# Nanobody design against a chitin-binding type-2 domain protein

The target, a chitin-binding type-2 domain-containing protein from Cucujiformia: MRFLIYKSRPVDSLFFVVKKVLIHANGVIECLDQGSFPHPISCKKFISCAKMEDGQLLGWEYTCPKELSFDPIGGMCNWSADVGCNE

The starting nanobody (VHH): QVQLQESGGGLVQAGGSLRLSCAASGRTSGIATMGWFRQAPGKEREFVATILWFVGDAYYTDSVKGRFTISRDNAKNTVYLQMNSLKPDDTAVYYCAAEEPKLGRSIDLDDADYWGQGTQVTVSS

A model of the two together, with the target as the first chain:
């Protein structure tokens, strides 16, 4: 598959993390993809997005248990010291 | 309102297994998490495990990780806690718990809005 690996490496360098979730000023969460995503303001929090049976994406804001913080690499809460969250 | 009913507690020898169940009824469309807490005599109630209702991701307190598994049956509005390799330190009253979505605020994974009456788990040596 040469075209798939025929990369413009500048294109791969331009491959940036697109925001997967938007939190509106009224508190409404807009999910752009399924998954668990870092909260924009707090490393103790995350947004979880699910695809409903009708195809709609819905999201919820969670706070990790005490002493844990959201690990964006693992997609789950982990020890705050290991994540590097000092909140 | 949401009503939570636990079952499956009992007496078991160390190293044994138990499976707890918790069925939710009432306005179950308001559930964002369901999970388990426990309280041993003379101790504060502690978080054990919770499941994010719609995504199915599970979180555990460190002392039960690898031994306990939380799961759900969305059709029955029920969560289960499979407890393996039980230790005397796991002896406690186990409470089913649930939390509602909160507009503009987060859902705390180690807290809850609704509680069951509790089911006793006793692990003998």
């Amino acid at each position: 598959m040469r075209f798939l690996i025929y990369k413009s490496r500048p294109v791969d360098s331009l491959f940036f993390v697109v925001k997967k979730v938007l939190i509106h000023a009224n508190g409404v969460i807009e999910c752009l993809d399924q998954g668990s995503f870092p909260h924009p303001i707090s490393c103790k929090k995350f947004i979880s997005c699910a695809k409903m049976e009708d195809g709609q994406l819905l999201g919820w804001e969670y706070t990790c248990p005490k002493e844990l913080s959201f690990d964006p690499i693992g997609g789950m809460c982990n020890w705050s010291a290991d994540v590097g969250c000092n909140e | 309102q949401v009503q939570l009913q636990e079952s499956g507690g009992g007496l078991v020898q160390a190293g044994g297994s138990l499976r707890l169940s918790c069925a939710a009824s009432g306005r179950t469309s308001g559930i964002a998490t369901m999970g388990w807490f426990r309280q041993a005599p003379g101790k504060e109630r502690e978080f054990v495990a919770t499941i994010l209702w719609f995504v199915g991701d599970a979180y555990y307190t460190d002392s039960v990780k690898g031994r306990f598994t939380i799961s759900r049956d969305n059709a029955k509005n029920t969560v289960y806690l499979q407890m393996n390799s039980l230790k005397p330190d796991d002896t406690a009253v186990y409470y089913c718990a649930a939390e509602e979505p909160k507009l503009g605020r987060s859902i705390d994974l180690d807290d809850a809005d609704y509680w069951g009456q509790g089911t006793q788990v006793t692990v003998s040596s």

The site centres on a target strand running from W60 to T63, with F46, P65 and M76 nearby. The binder's CDR3 lies along this strand, with I107 and L109 hydrogen bonding to it backbone to backbone. CDR2 covers target F46, A50, M52, W60 and M76, while CDR1 meets target Y62. Numbering is sequential along each chain rather than by an antibody scheme.

All structures and effects described here are computed, not measured.

## Trial 1: G30S

With G30S, the binder is predicted to bind the target more tightly, and the variant becomes the running best. Neither glycine nor serine at this CDR1 position holds a steady contact with the target, so contacts do not explain the gain. Serine may make the loop less flexible.

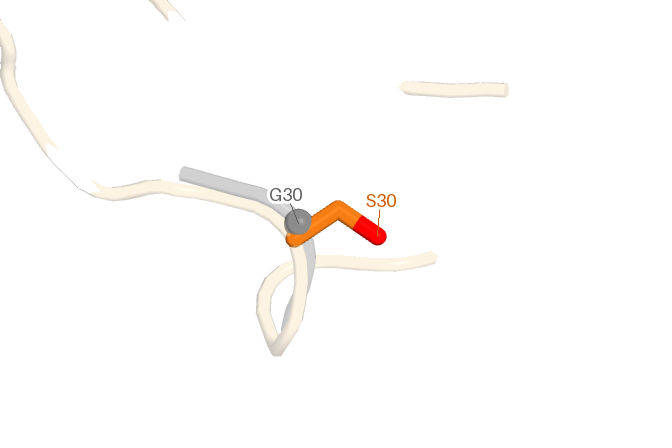
G30S, with no target residue close enough to draw; close-ups show the old side chain in gray, the new one in orange and target residues in blue. Each close-up shows one of several predicted models, with close polar atoms joined by dashes; only those that persist from model to model count as bonds in the text.

## Trial 2: D57E and Y59V

Two changes are made to CDR2, D57E and Y59V. The predicted outcome is an improvement, and both are carried forward. Binder D57 only grazes target S36, whereas the longer glutamate rests against target M76. Binder V59 keeps the tyrosine's contacts with target M76 and C77 and trades F46 for P65.

Elsewhere, binder K65 gains a hydrogen bond to target N78, and binder S106 gains one to the backbone of target Y62, while binder F54 leaves target M52. The loop may seat better overall, but neither mutation can be credited alone.

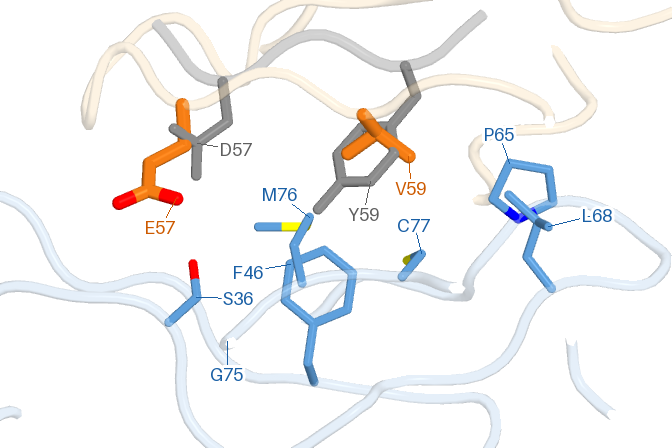
Y59V and D57E with target S36, F46, P65, M76 and C77.

## Trial 3: L52R and S106R

Applied to the running best, L52R with S106R strongly disfavors predicted binding, and no reliable complex emerges. Binder L52 in CDR2 normally sits against target F46, Y62 and M76, a nonpolar patch likely to be a poor home for a charge. In CDR3, the substitution removes a serine hydroxyl that bonds to target T63. The two effects are not separated.

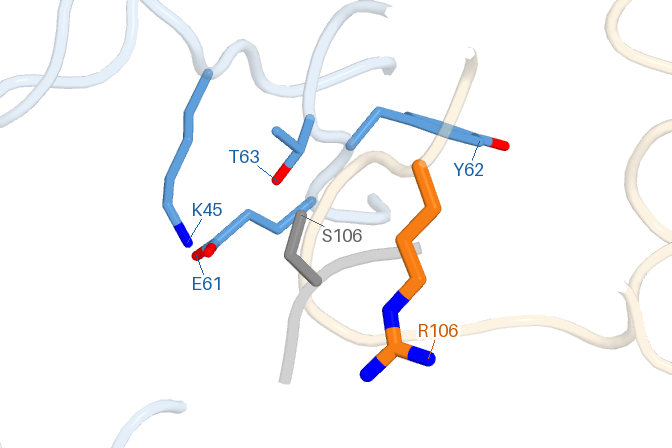
S106R, laid onto the earlier design's pose, with target K45, E61, Y62 and T63.

## Trial 4: S106D

With S106D, the binder is expected to bind far more weakly, and its placement becomes uncertain. The serine lies against target E61 and hydrogen bonds to target Y62 and T63. Aspartate would put a negative charge beside that glutamate, so repulsion is a plausible cause.

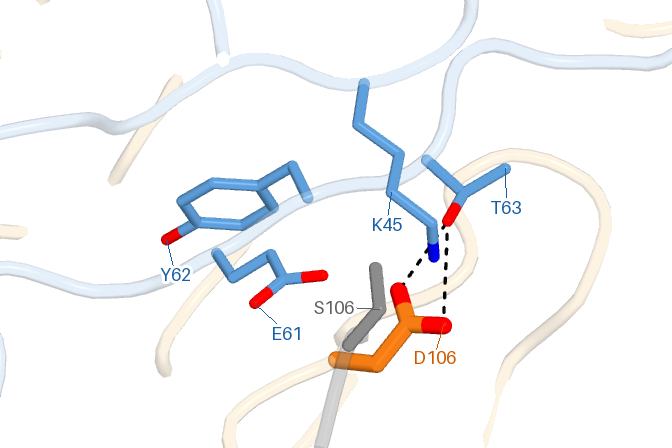
S106D with target K45, E61, Y62 and T63.

## Trial 5: A58M

The mutation is A58M, and the computed outcome is a steep decline, with no dependable binding arrangement. This CDR2 alanine only brushes target M76, so its contacts offer little explanation. A long side chain might disturb the loop between binder E57 and V59, which both rest on that target residue.

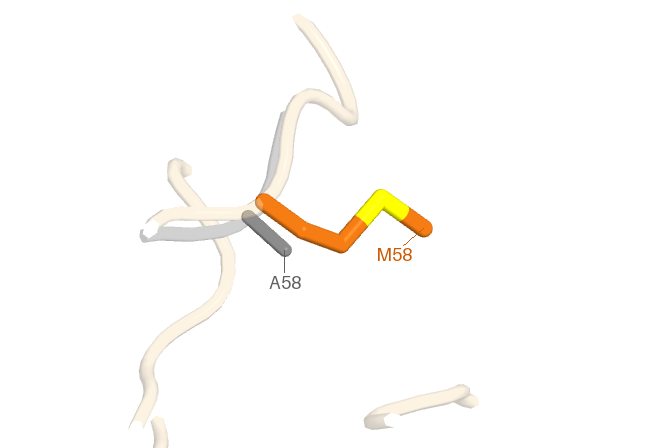
A58M, with no target residue close enough to draw.

## Trial 6: V55I and I107K

Together, V55I and I107K heavily disfavor modelled binding and leave the complex unresolved. Binder V55 fits against the small target residues S48 and A50, where extra bulk may crowd. Binder I107 lies on target Y62, and lysine replaces its strand-favoring, nonpolar side chain with a flexible, charged one. Either could be responsible.

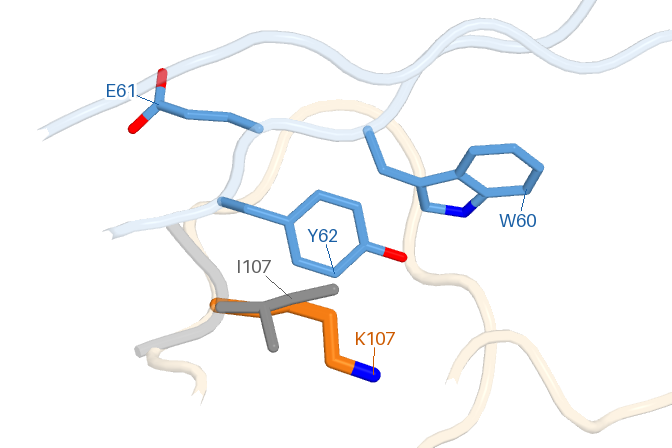
I107K with target W60, E61 and Y62.

## Trial 7: I107P

With I107P, predicted binding is much weaker, and the binder finds no convincing position. The backbone of binder I107 pairs with target E61 and T63. Proline has no amide hydrogen to donate and fits poorly within a strand, so it probably breaks this pairing.

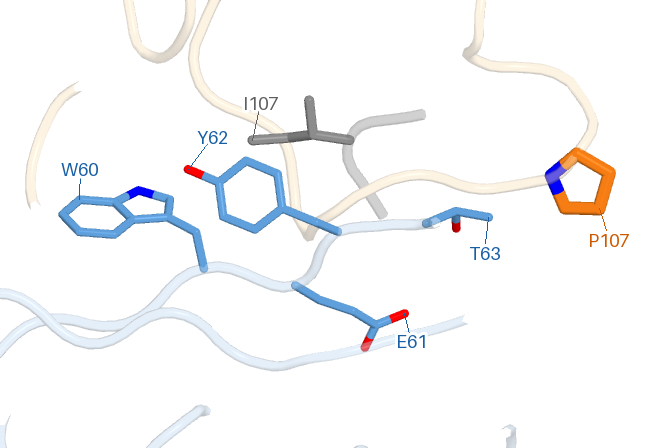
I107P, laid onto the earlier design's pose, with target W60, E61, Y62 and T63.

## Trial 8: E57N and I107V

The binder receives E57N and I107V, and the predicted outcome is a large decline. Binder V107 retains the isoleucine's backbone pairing and its contact with target Y62. The shorter N57, however, leaves target M76 and only skims target S36. Binder V59 also loses M76, and binder S106 loses its bonds to the target backbone. This points toward binder position 57, though the mutation is not isolated.

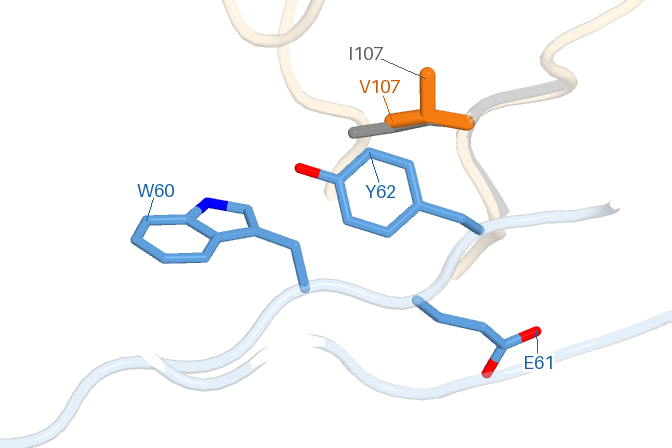
I107V with target W60, E61 and Y62.

## Trial 9: P101Y and L109I

In CDR3, P101Y with L109I markedly disfavors computed binding. Binder P101 lightly touches target W60, while the tyrosine finds no lasting partner. Binder I109 keeps the backbone bond to target T63 and the packing on target F46, Y62 and P65, exchanging contact with C64 for T63. Binder S106 loses its bond to target Y62. These shifts seem small for such a drop, and an altered loop shape may contribute.

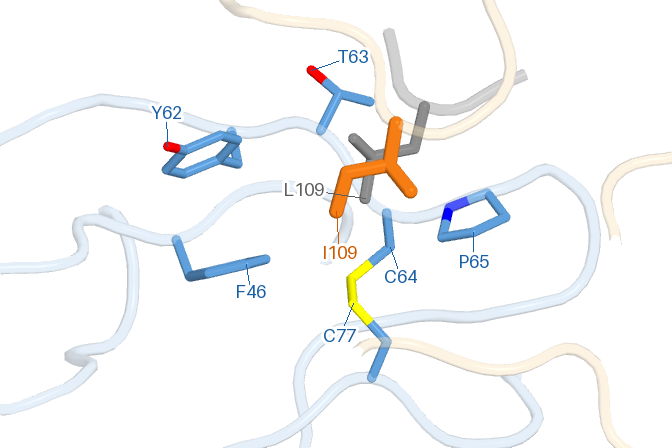
L109I, with the old binder laid onto the new pose, and target F46, Y62, T63, C64, P65 and C77.

## Trial 10: T33I

With T33I, the binder is predicted to hold the target far less tightly. Both side chains at this CDR1 position rest on target Y62, and the only contact lost is the bond from binder S106 to that residue's backbone. The bulkier isoleucine may nudge the tyrosine, or the threonine hydroxyl may support the binder's fold, but the contacts do not settle this.

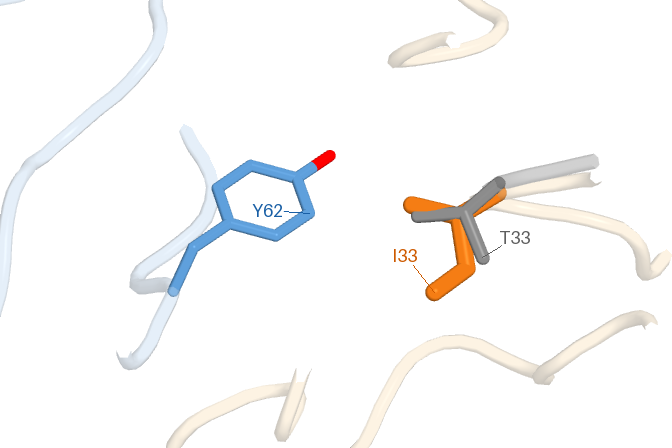
T33I with target Y62.

## Trial 11: V59F and I107G

The changes are V59F and I107G. The modelled outcome is a sharp decline, without a trustworthy complex. Phenylalanine adds bulk against target P65, M76 and C77, although the starting tyrosine shows that a ring can fit there. Glycine removes the side chain covering target Y62 and loosens the paired backbone, making it the likelier, though unproven, cause.

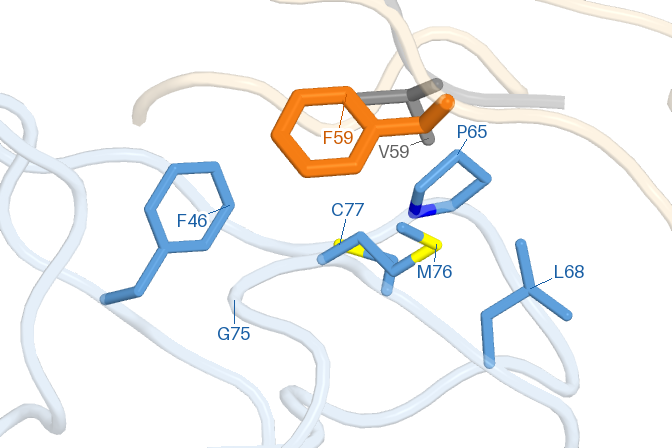
V59F with target F46, P65, M76 and C77.

## Trial 12: F54I and S106G

Combining F54I with S106G strongly disfavors predicted binding, and no clear placement remains. In CDR2, isoleucine cannot offer target W60 the broad aromatic face of binder F54. In CDR3, glycine drops the hydroxyl that bonds to target T63 and adds flexibility. Their shares of the loss are unknown.

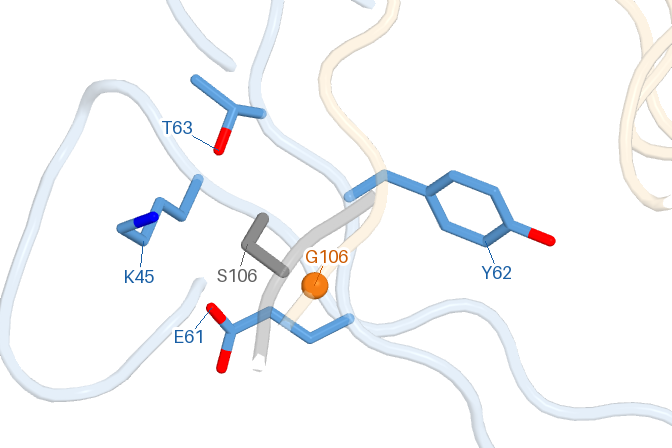
S106G with target K45, E61, Y62 and T63.

## Trial 13: F54V, A58L, I107V and D108E

With F54V, A58L, I107V and D108E, the binder is expected to bind far more weakly, and the complex is again uncertain. The set removes the ring that meets target W60 and enlarges binder position 58, echoing trials 12 and 5. Valine shortens the side chain on target Y62, and binder D108 has only a marginal contact with target T63. No single cause can be assigned.

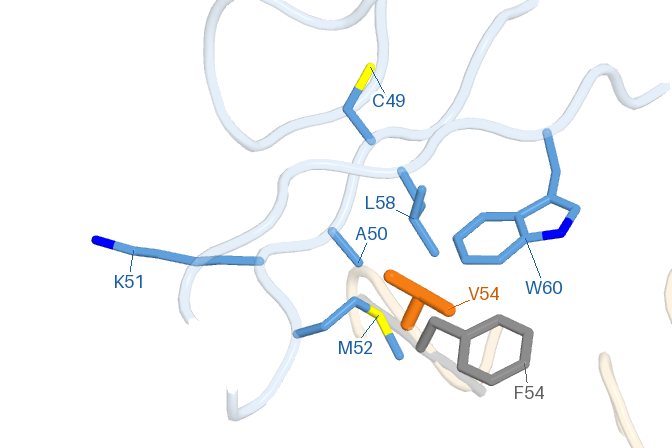
F54V, laid onto the earlier design's pose, with target A50, M52, L58 and W60.

## Trial 14: V55Y, E57G, S106K and I107V

The mutations are V55Y, E57G, S106K and I107V, and the computed outcome is a large decline, with no reliable fit to the target. Tyrosine may be too big beside target S48 and A50, and glycine removes the side chain resting on target M76. Lysine could complement target E61, and valine can preserve the strand pairing, so CDR2 is the more plausible source of the loss.

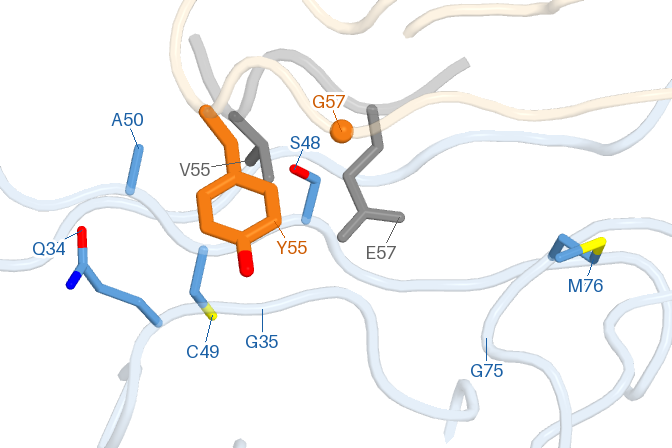
V55Y and E57G with target S48, A50, G75 and M76.

## Trial 15: V55T, G104N, S106R and I107V

Applied together, V55T, G104N, S106R and I107V favor predicted binding, and all enter the running best. Binder T55, close to valine in size, stays on target A50 but leaves S48. Where glycine had no steady contact, binder N104 hydrogen bonds to the backbone of target N26 and packs against G27. Binder R106 exchanges the serine's hydrogen bonds for a salt bridge with target E61, and V107 preserves the strand pairing.

Binder F54 also regains target M52, P101 settles on target W60 and R105 bonds to the backbone of target G59, while binder L109 leaves target F46. The gain belongs to the whole set. It does show that R106 and V107 can be accommodated, which shifts suspicion to their companion mutations in earlier trials.

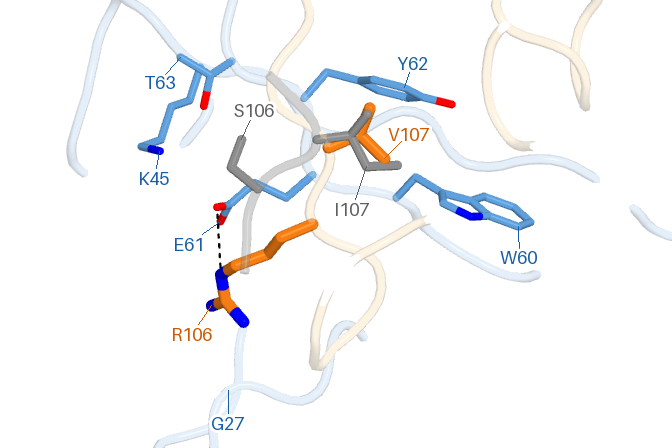
I107V and S106R with target G27, W60, E61, Y62 and T63.

## Trial 16: A32V and R106T

With A32V and R106T, the binder is predicted to bind about as before, and the running best stays as it is. Binder A32 in CDR1 only grazes target W60 and Y62, whereas valine packs against W60. Binder T106 still touches target E61 but cannot form the salt bridge, and binder L109 returns to target F46. Either the salt bridge adds little or the new packing offsets its loss.

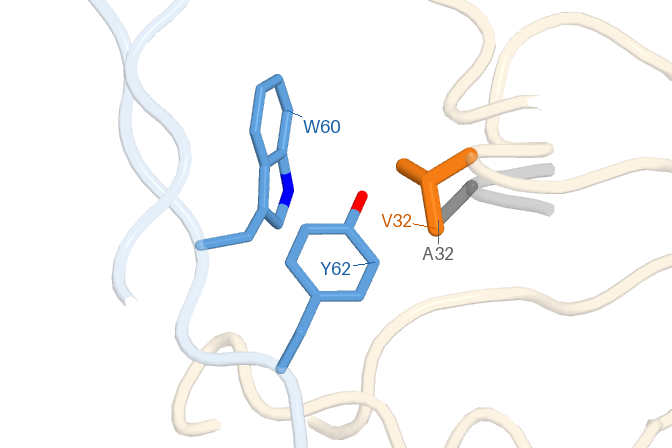
A32V with target W60 and Y62.

## The final design and what the target wants

The best design comes from trial 15 and carries G30S, V55T, D57E, Y59V, G104N, S106R and I107V. Its interface is confidently modelled, and it is predicted to bind far better than the starting nanobody.

Its sequence: QVQLQESGGGLVQAGGSLRLSCAASGRTSSIATMGWFRQAPGKEREFVATILWFTGEAVYTDSVKGRFTISRDNAKNTVYLQMNSLKPDDTAVYYCAAEEPKLNRRVDLDDADYWGQGTQVTVSS

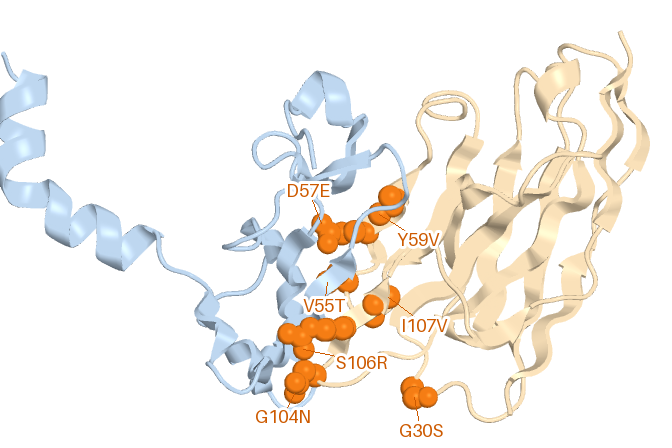
The final complex, with the target in pale blue, the binder in pale orange and side chains that differ from the start as orange spheres.

The predictions favor a CDR3 that pairs backbone to backbone with target E61 and T63 through binder positions 105, 107 and 109. Valine or isoleucine at 107 and leucine at 109 cover target Y62. Binder position 106, beside target E61, accepts serine, arginine or threonine in the settings tried, and asparagine at 104 extends the interface to target N26 and G27.

In CDR2, the favored design has leucine at 52 on target F46, Y62 and M76, an aromatic ring at 54 on target W60, and a compact side chain at 55 on target A50. Glutamate at 57 reaches target S36 and M76, while valine at 59 meets target P65, M76 and C77. Much of this evidence comes from combined mutations.

The clearest things to avoid in the binder, each predicted to be costly on its own, are aspartate at 106, proline at 107, methionine at 58 and isoleucine at 33. Less certainly, the predictions disfavor a charge at 52, loss of the ring at 54, extra bulk at 55 and a shorter side chain at 57.